# Fitting a nanobody to streptococcal SecB

The nanobody covers a surface of SecB, a protein-export chaperone from Streptococcus, made up of a patch of β-strands, neighbouring helices and the C-terminal tail.

Target sequence: MNKPVINLKRYEVDSLLVSRNLTNDDHESETFNLDAKVGHTDDYTHGAVKLSVSLVDKDAMKKISVTVIGYFEINIDENIIDTLYVNGTAILYPYLRSIVSIVSAIDSSEAMLLPTINVLELLDKSQHFEEE

Starting nanobody: QVQLVESGGGLVQAGGSLRLSCAASGFTGVITVMAWYRQAPGKEREWVAAIRPPISSTRYADSVKGRFTISRDNAKNTVYLQMNSLKPEDTAVYYCNVRESSFNEPDVDYWGQGTQVTVSA

Structure prediction before any mutation:
Amino acid sequence: MNKPVINLKRYEVDSLLVSRNLTNDDHESETFNLDAKVGHTDDYTHGAVKLSVSLVDKDAMKKISVTVIGYFEINIDENIIDTLYVNGTAILYPYLRSIVSIVSAIDSSEAMLLPTINVLELLDKSQHFEEE
Amino acid sequence: QVQLVESGGGLVQAGGSLRLSCAASGFTGVITVMAWYRQAPGKEREWVAAIRPPISSTRYADSVKGRFTISRDNAKNTVYLQMNSLKPEDTAVYYCNVRESSFNEPDVDYWGQGTQVTVSA
């Protein structure tokens, strides 16, 4: 009966890349990066989450990049941006995980799987600032 | 118009405390990182602490861990740096850094003008 705080209405694949030609940037990147960007309508009734992942296997010289966009109905009037960012990523992530699995094994390669761990931890790892 | 307003610097004796504030305004995107950097005279700017507002994750440089605490006030887009047990080597200009993420644009980093922190022996 109660509406979810946000409700995924549809999603689309924005881009797919499978490559075995790694660049210098790819060699210096993290093995795994997840990025989320959010948007919404001016009246805050609808939102979108653009969820991007890149996976680099330096030993196999293989890169996979996938971007999906999820479109949400918004049923709250507080914490909208944080909810789209956190909950929207959590809702959309399993679809991204499925797509990565399929695309990574489109040839005779073994499938690659995104981790099933806490989405907050994944988002935290995917942004870099000059820590050491 | 994006604005970062830093405050709270000053002169304090070793062992003392200060609280820095950075109020961020004029953003149209999502603030995904708020951070403090510092630069002592003749040295390169170094990272001190960061918070990721959407997920409330905090991180600290080893040199300040356990002494400094970063926090935020979501209602006002304000980030704080509570600096305790200050040492003379903490003397520097402290800079606020804010990263804005937008759906269709690259992320943008903004920098404050800095606030001086001086810790006397």

The binder's CDR2 lies against SecB's helical Tyr85 and Asp124 and tail residue Phe129, while CDR3 reaches the strands around SecB Lys37. Every structure and binding outcome here is computed, not measured. Each mutant is built on the working design, meaning the best so far.

## R59W/N104T

In CDR2, Arg59 forms a salt bridge with SecB Asp124 and rests against Phe129. CDR3's Asn104 grazes SecB Lys50. R59W/N104T is predicted to yield a looser binder, so the starting design stays. No reliable placement emerges, but tryptophan cannot replace arginine's charge pairing, which may explain the loss.

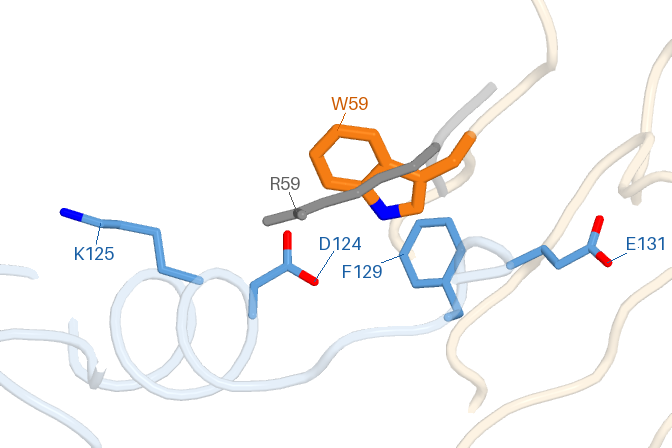
R59W near SecB Asp124 and Phe129, with the old side chain gray, the new one orange and target residues blue. Dashes in these pictures mark polar contacts in a single prediction; the text goes by what most predictions agree on, which may be fewer bonds.

## T32I/P54L/S102W

Thr32 in CDR1 brushes SecB Tyr85, Pro54 in CDR2 sits against that same ring, and Ser102 in CDR3 just reaches SecB Lys37. Under these mutations, the modelled interface becomes stronger, and this mutant becomes the working design.

Leu54 now covers SecB Ile81, Asp82 and Tyr85, Trp102 meets SecB Gly39 and His40, and Ile32 skims SecB Gln127. The binder's Phe103 trades its contacts with SecB Val49 and Lys50 for a backbone hydrogen bond to Val38. Broader nonpolar packing probably helps, though no single mutation can take the credit.

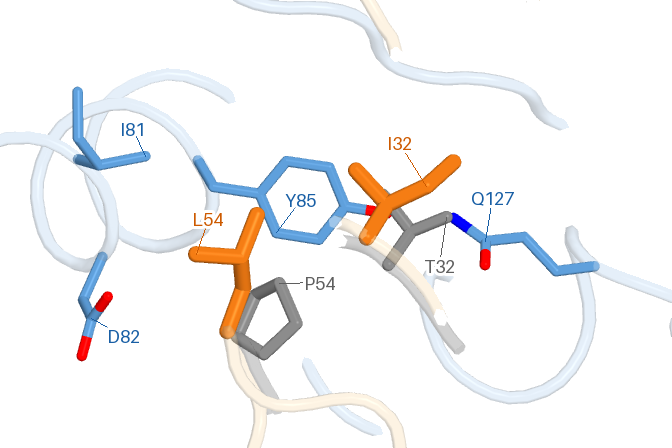
P54L and T32I with SecB Ile81, Asp82, Tyr85 and Gln127.

## R52P/R99P/N104L

CDR2's Arg52 pairs with SecB Asp124, hydrogen-bonds to the nearby backbone and lies against Gln127 and Phe129. CDR3's Arg99 and Asn104 have no consistent partner in this design. In this binder, the combination sharply reduces predicted binding and is dropped. The complex is uncertain, but prolines restrict the backbone and could distort both loops.

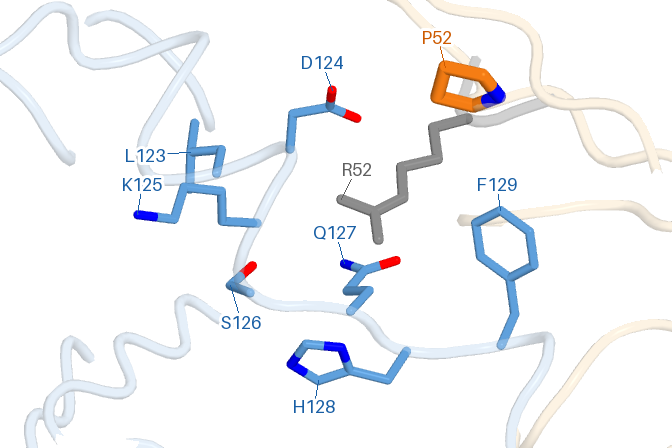
R52P overlaid on the earlier pose, beside SecB Leu123 through Phe129.

## P53S/S57Y

Within CDR2, Pro53 lightly touches SecB Asp82, and Ser57 hydrogen-bonds to SecB Asp124. If the binder takes on P53S/S57Y, its engagement is expected to be severely impaired. There is no dependable structure to inspect. Tyrosine may be too large for serine's place, and removing the proline may loosen the loop.

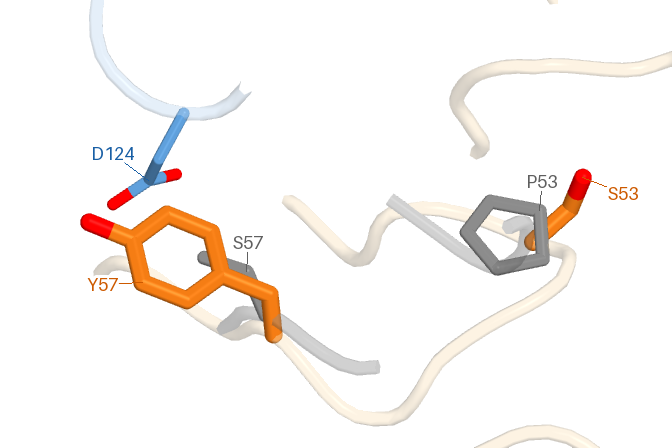
S57Y and P53S laid onto the earlier pose, with SecB Asp124.

## I55R/R59S/S101H

The binder's Ile55 nestles among SecB Tyr85, Leu120, Leu123 and Asp124. Its Arg59 holds SecB Asp124 and Phe129, and its Ser101 grazes SecB Lys37. In this mutant, the computed interaction is strongly disfavoured, with no clear binding mode. Plausible causes are a charge entering a largely hydrophobic patch and the loss of Arg59's salt bridge.

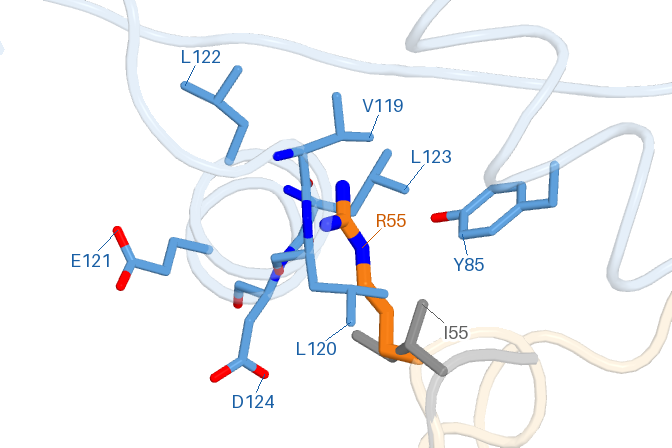
I55R on the earlier pose, among SecB Tyr85, Leu120, Leu123 and Asp124.

## W102N/E105W

In CDR3, Trp102 lies on SecB Gly39 and His40, while the backbone of Glu105 hydrogen-bonds to SecB Lys37. Applied together, these mutations yield a much looser binder in the prediction. The nanobody sits differently, with Asn102 lacking a steady contact and Trp105 against SecB Arg10. The relocated aromatic ring may encourage a poorer arrangement.

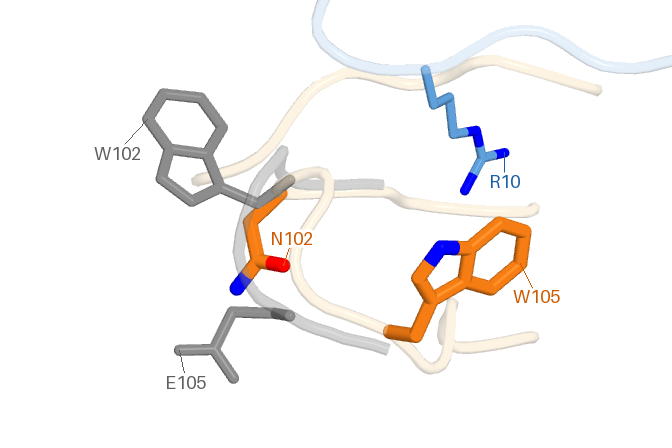
W102N and E105W with SecB Arg10, the old binder laid onto the new pose.

## P106F/D107E

CDR3's Pro106 brushes SecB Lys37, and its neighbour Asp107 forms a salt bridge with that lysine. Under P106F/D107E, the interface is predicted to become much weaker, and its geometry is unresolved. Glutamate keeps the charge, so its extra length or a reshaped loop without proline is the likelier problem.

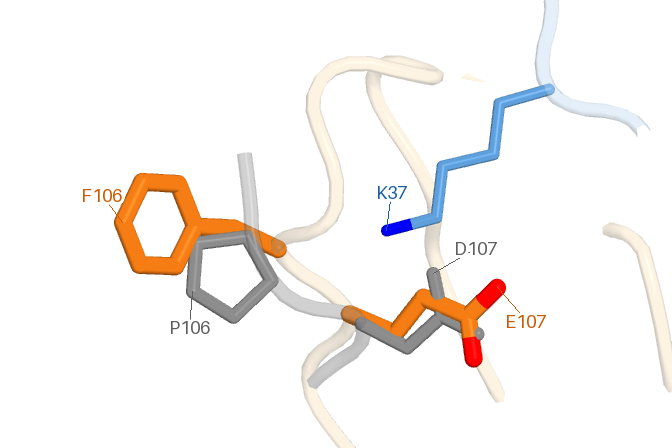
D107E and P106F superimposed on the earlier pose, near SecB Lys37.

## R52G/R59H/S101T

The binder's Arg52 and Arg59 both contact SecB Asp124 and Phe129, while its Ser101 skims SecB Lys37. These mutations greatly reduce modelled binding and leave no trustworthy placement. Glycine offers no side chain for packing, and histidine is shorter than arginine and mostly neutral, so CDR2 probably loses much of its grip.

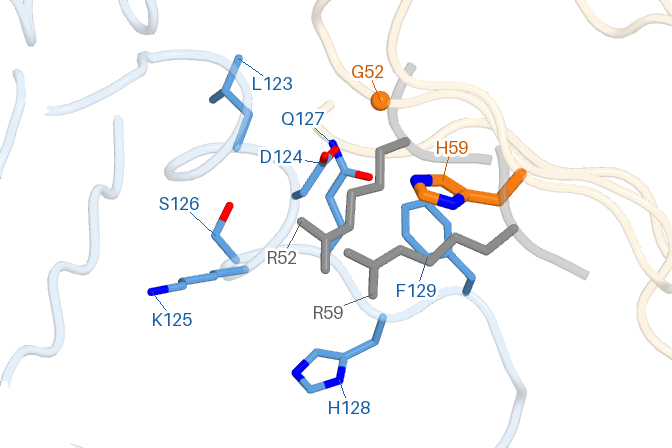
R52G and R59H beside SecB Leu123 through Phe129.

## I32T/L54G/N104D

On the binder, Ile32 just reaches SecB Gln127, Leu54 covers SecB Ile81, Asp82 and Tyr85, and Asn104 has no regular contact. If the binder takes on these changes, predicted engagement is heavily impaired. Without a credible complex the cause is uncertain, but glycine removes leucine's packing surface and may make CDR2 too flexible.

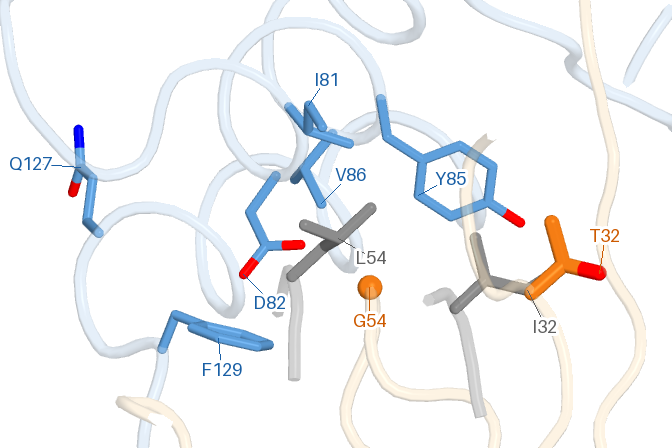
L54G and I32T with SecB Ile81, Asp82, Tyr85 and Gln127.

## V30T/R52L

CDR1's Val30 rests on SecB Val38 and Ile81. CDR2's Arg52 makes a salt bridge to SecB Asp124 and hydrogen bonds to the backbone of Leu123, Asp124 and Gln127. With V30T/R52L, the interaction is predicted to be favoured, and both mutations join the working design.

Leu52 keeps arginine's packing against SecB Asp124, Gln127 and Phe129, while Thr30 only brushes SecB Ile81. SecB Gln127 gains packing from the binder's Val33 and hydrogen bonds from its Arg59 and Arg99. In CDR3, Trp102 leaves SecB Gly39 and His40, and Phe103 loses its backbone bond to SecB Val38. Position 52 seems to need packing more than charge, perhaps because Arg59 already pairs with the aspartate, although neither mutation is tested alone.

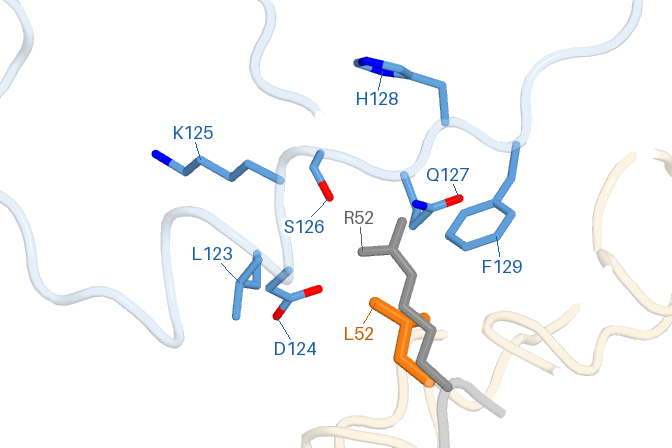
R52L with SecB Asp124, Gln127 and Phe129.

## L54I/E105R/D107Y

CDR2's Leu54 lies across SecB Ile81, Asp82 and Tyr85. CDR3 holds SecB Lys37 through the backbone of Glu105 and the charge of Asp107. This set is expected to yield a far looser binder. Its placement is unclear, but replacing both acids, one with arginine, probably makes the loop a poor partner for lysine. Isoleucine's branching may also fit less well.

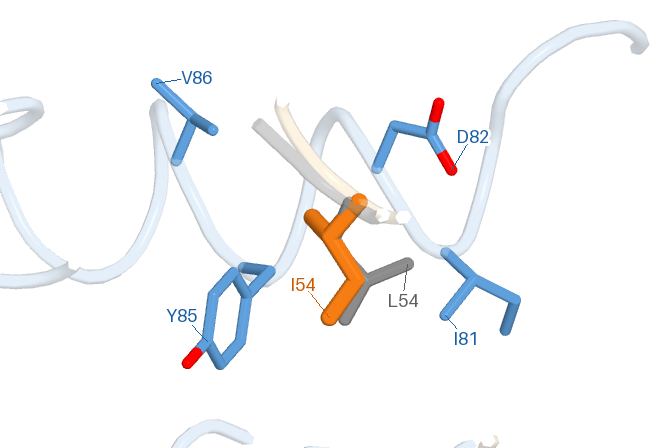
L54I on the earlier pose, beside SecB Ile81, Asp82, Tyr85 and Val86.

## L54Y/R59K/D107I

The binder's Leu54 sits by SecB Tyr85, while its Arg59 and Asp107 pair with SecB Asp124 and Lys37, respectively. Under these mutations, the computed interface becomes far weaker, with no settled arrangement. Isoleucine cannot form a salt bridge, tyrosine may crowd the helix, and lysine may not reproduce arginine's hydrogen bonding.

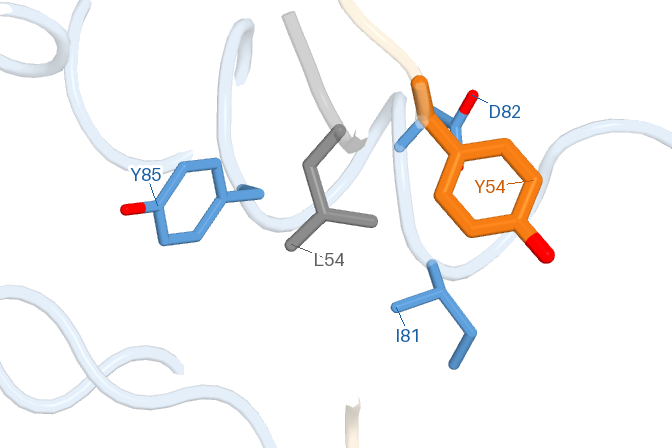
L54Y overlaid on the earlier pose, with SecB Ile81, Asp82 and Tyr85.

## R99I/W102N/E105W

In CDR3, Arg99 hydrogen-bonds to SecB Gln127 and the His128 backbone. The same loop's Trp102 grazes SecB Lys37, which the Glu105 backbone also binds. Here the mutations reduce predicted binding steeply, and new contacts cannot be assigned. Losing the bonds to the tail may hurt, but W102N/E105W fares badly in the earlier background without R99I.

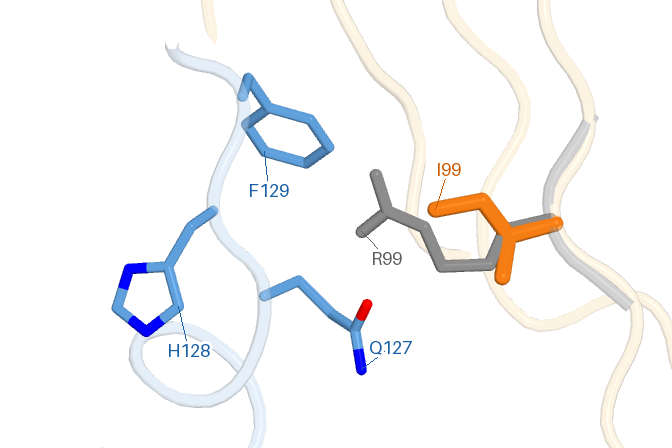
R99I laid onto the earlier pose, near SecB Gln127, His128 and Phe129.

## A50S/I55N/R99Y

The binder's Ala50 touches SecB Phe129, its Ile55 fills the patch around SecB Leu120, and its Arg99 bonds to the tail. If the binder adopts all three mutations, engagement is expected to be greatly impaired. No convincing complex results. Polar groups at positions 50 and 55 would probably shed water without finding good partners on these greasy surfaces.

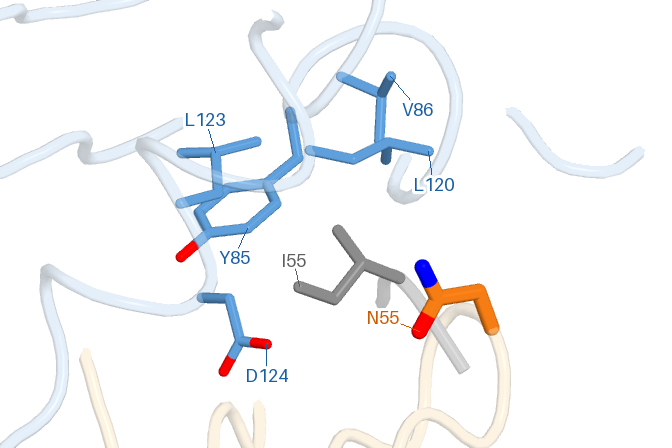
I55N on the earlier pose, among SecB Tyr85, Leu120, Leu123 and Asp124.

## V33E/S57R/R59Y

CDR1's Val33 leans on SecB Gln127 and Phe129, while CDR2's Ser57 and Arg59 both bond to SecB Asp124. In this mutant, the modelled interaction is heavily disfavoured and the orientation is doubtful. Arginine at 57 apparently cannot make up for the original pair, and glutamate may sit poorly against the phenylalanine.

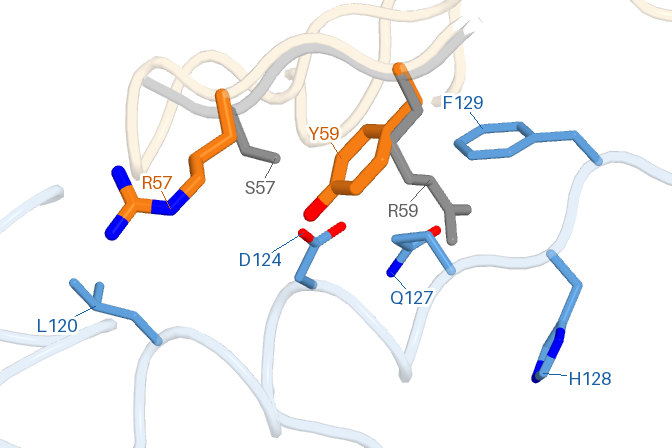
R59Y and S57R superimposed on the earlier pose, with SecB Asp124, Gln127 and Phe129.

## L52H/D107W

CDR2's Leu52 contacts SecB Asp124, Gln127 and Phe129. CDR3's Asp107 pairs with SecB Lys37 but also lies near the like-charged SecB Asp35. L52H/D107W is predicted to yield a much looser binder, without a reliable structure. Any relief of repulsion seems outweighed by the lost salt bridge, tryptophan's bulk or histidine's polarity.

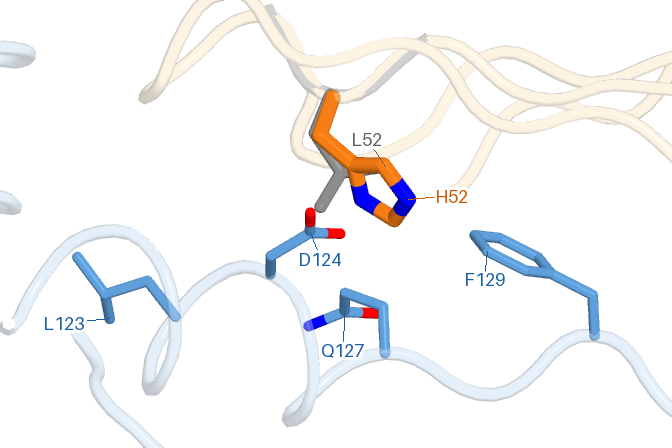
L52H on the earlier pose, beside SecB Leu123, Asp124, Gln127 and Phe129.

## I55R/S57H

In CDR2, Ile55 rests among SecB Tyr85, Leu120, Leu123 and Asp124, and Ser57 hydrogen-bonds to that aspartate. Under I55R/S57H, the predicted interface becomes far weaker, and the working design stays. The contacts cannot be read, but a charge in the hydrophobic patch and a ring in serine's place are both plausible causes.

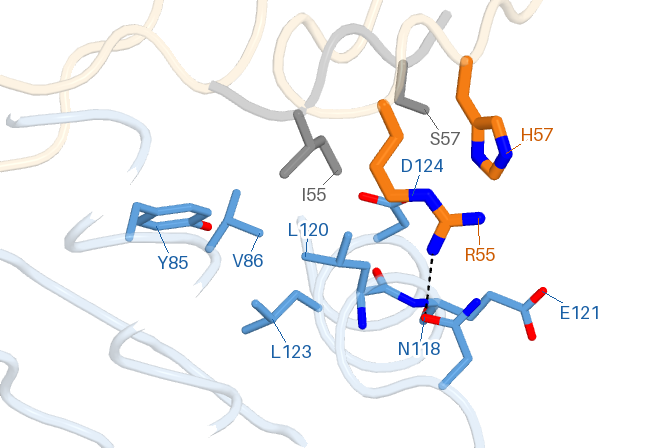
I55R and S57H with SecB Tyr85, Leu120, Leu123 and Asp124.

## The resulting design and what SecB wants

The best design carries T32I/P54L/S102W and V30T/R52L. It is predicted to bind far better than the starting nanobody, with moderate confidence in the modelled interface.

Final sequence: QVQLVESGGGLVQAGGSLRLSCAASGFTGTIIVMAWYRQAPGKEREWVAAILPLISSTRYADSVKGRFTISRDNAKNTVYLQMNSLKPEDTAVYYCNVRESWFNEPDVDYWGQGTQVTVSA

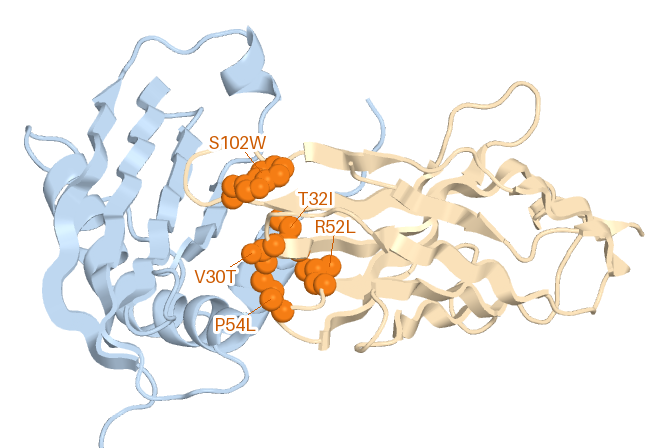
The final complex, with SecB pale blue, the binder pale orange and side chains that differ from the start as orange spheres.

The predictions favour aliphatic side chains in CDR2: Leu54 against SecB Ile81 and Tyr85, Ile55 against SecB Leu120 and Leu123, and Leu52 at the start of the tail. The binder's Val33, Ala50 and framework Trp47 add nonpolar packing around SecB Phe129. Alongside these, the favoured polar anchors are a small Ser57 and a positive Arg59 for SecB Asp124, with the binder's Arg99 bonding to the tail.

On the strands, the models keep CDR3's aromatic Phe103 against SecB Val38, Ala48, Lys50 and Ile69, although no mutant tests it. The binder's Asn104 hydrogen-bonds to SecB Lys50, and its Asp107 and Glu105 backbone hold SecB Lys37.

The predictions disfavour mutants with charged or polar residues at binder position 55, bulk at 57, or replacements for Arg59 or Asp107. The same goes for proline, glycine or histidine at 52, and glycine, isoleucine or tyrosine at 54. Since every mutant combines mutations, these preferences are inferences about individual positions.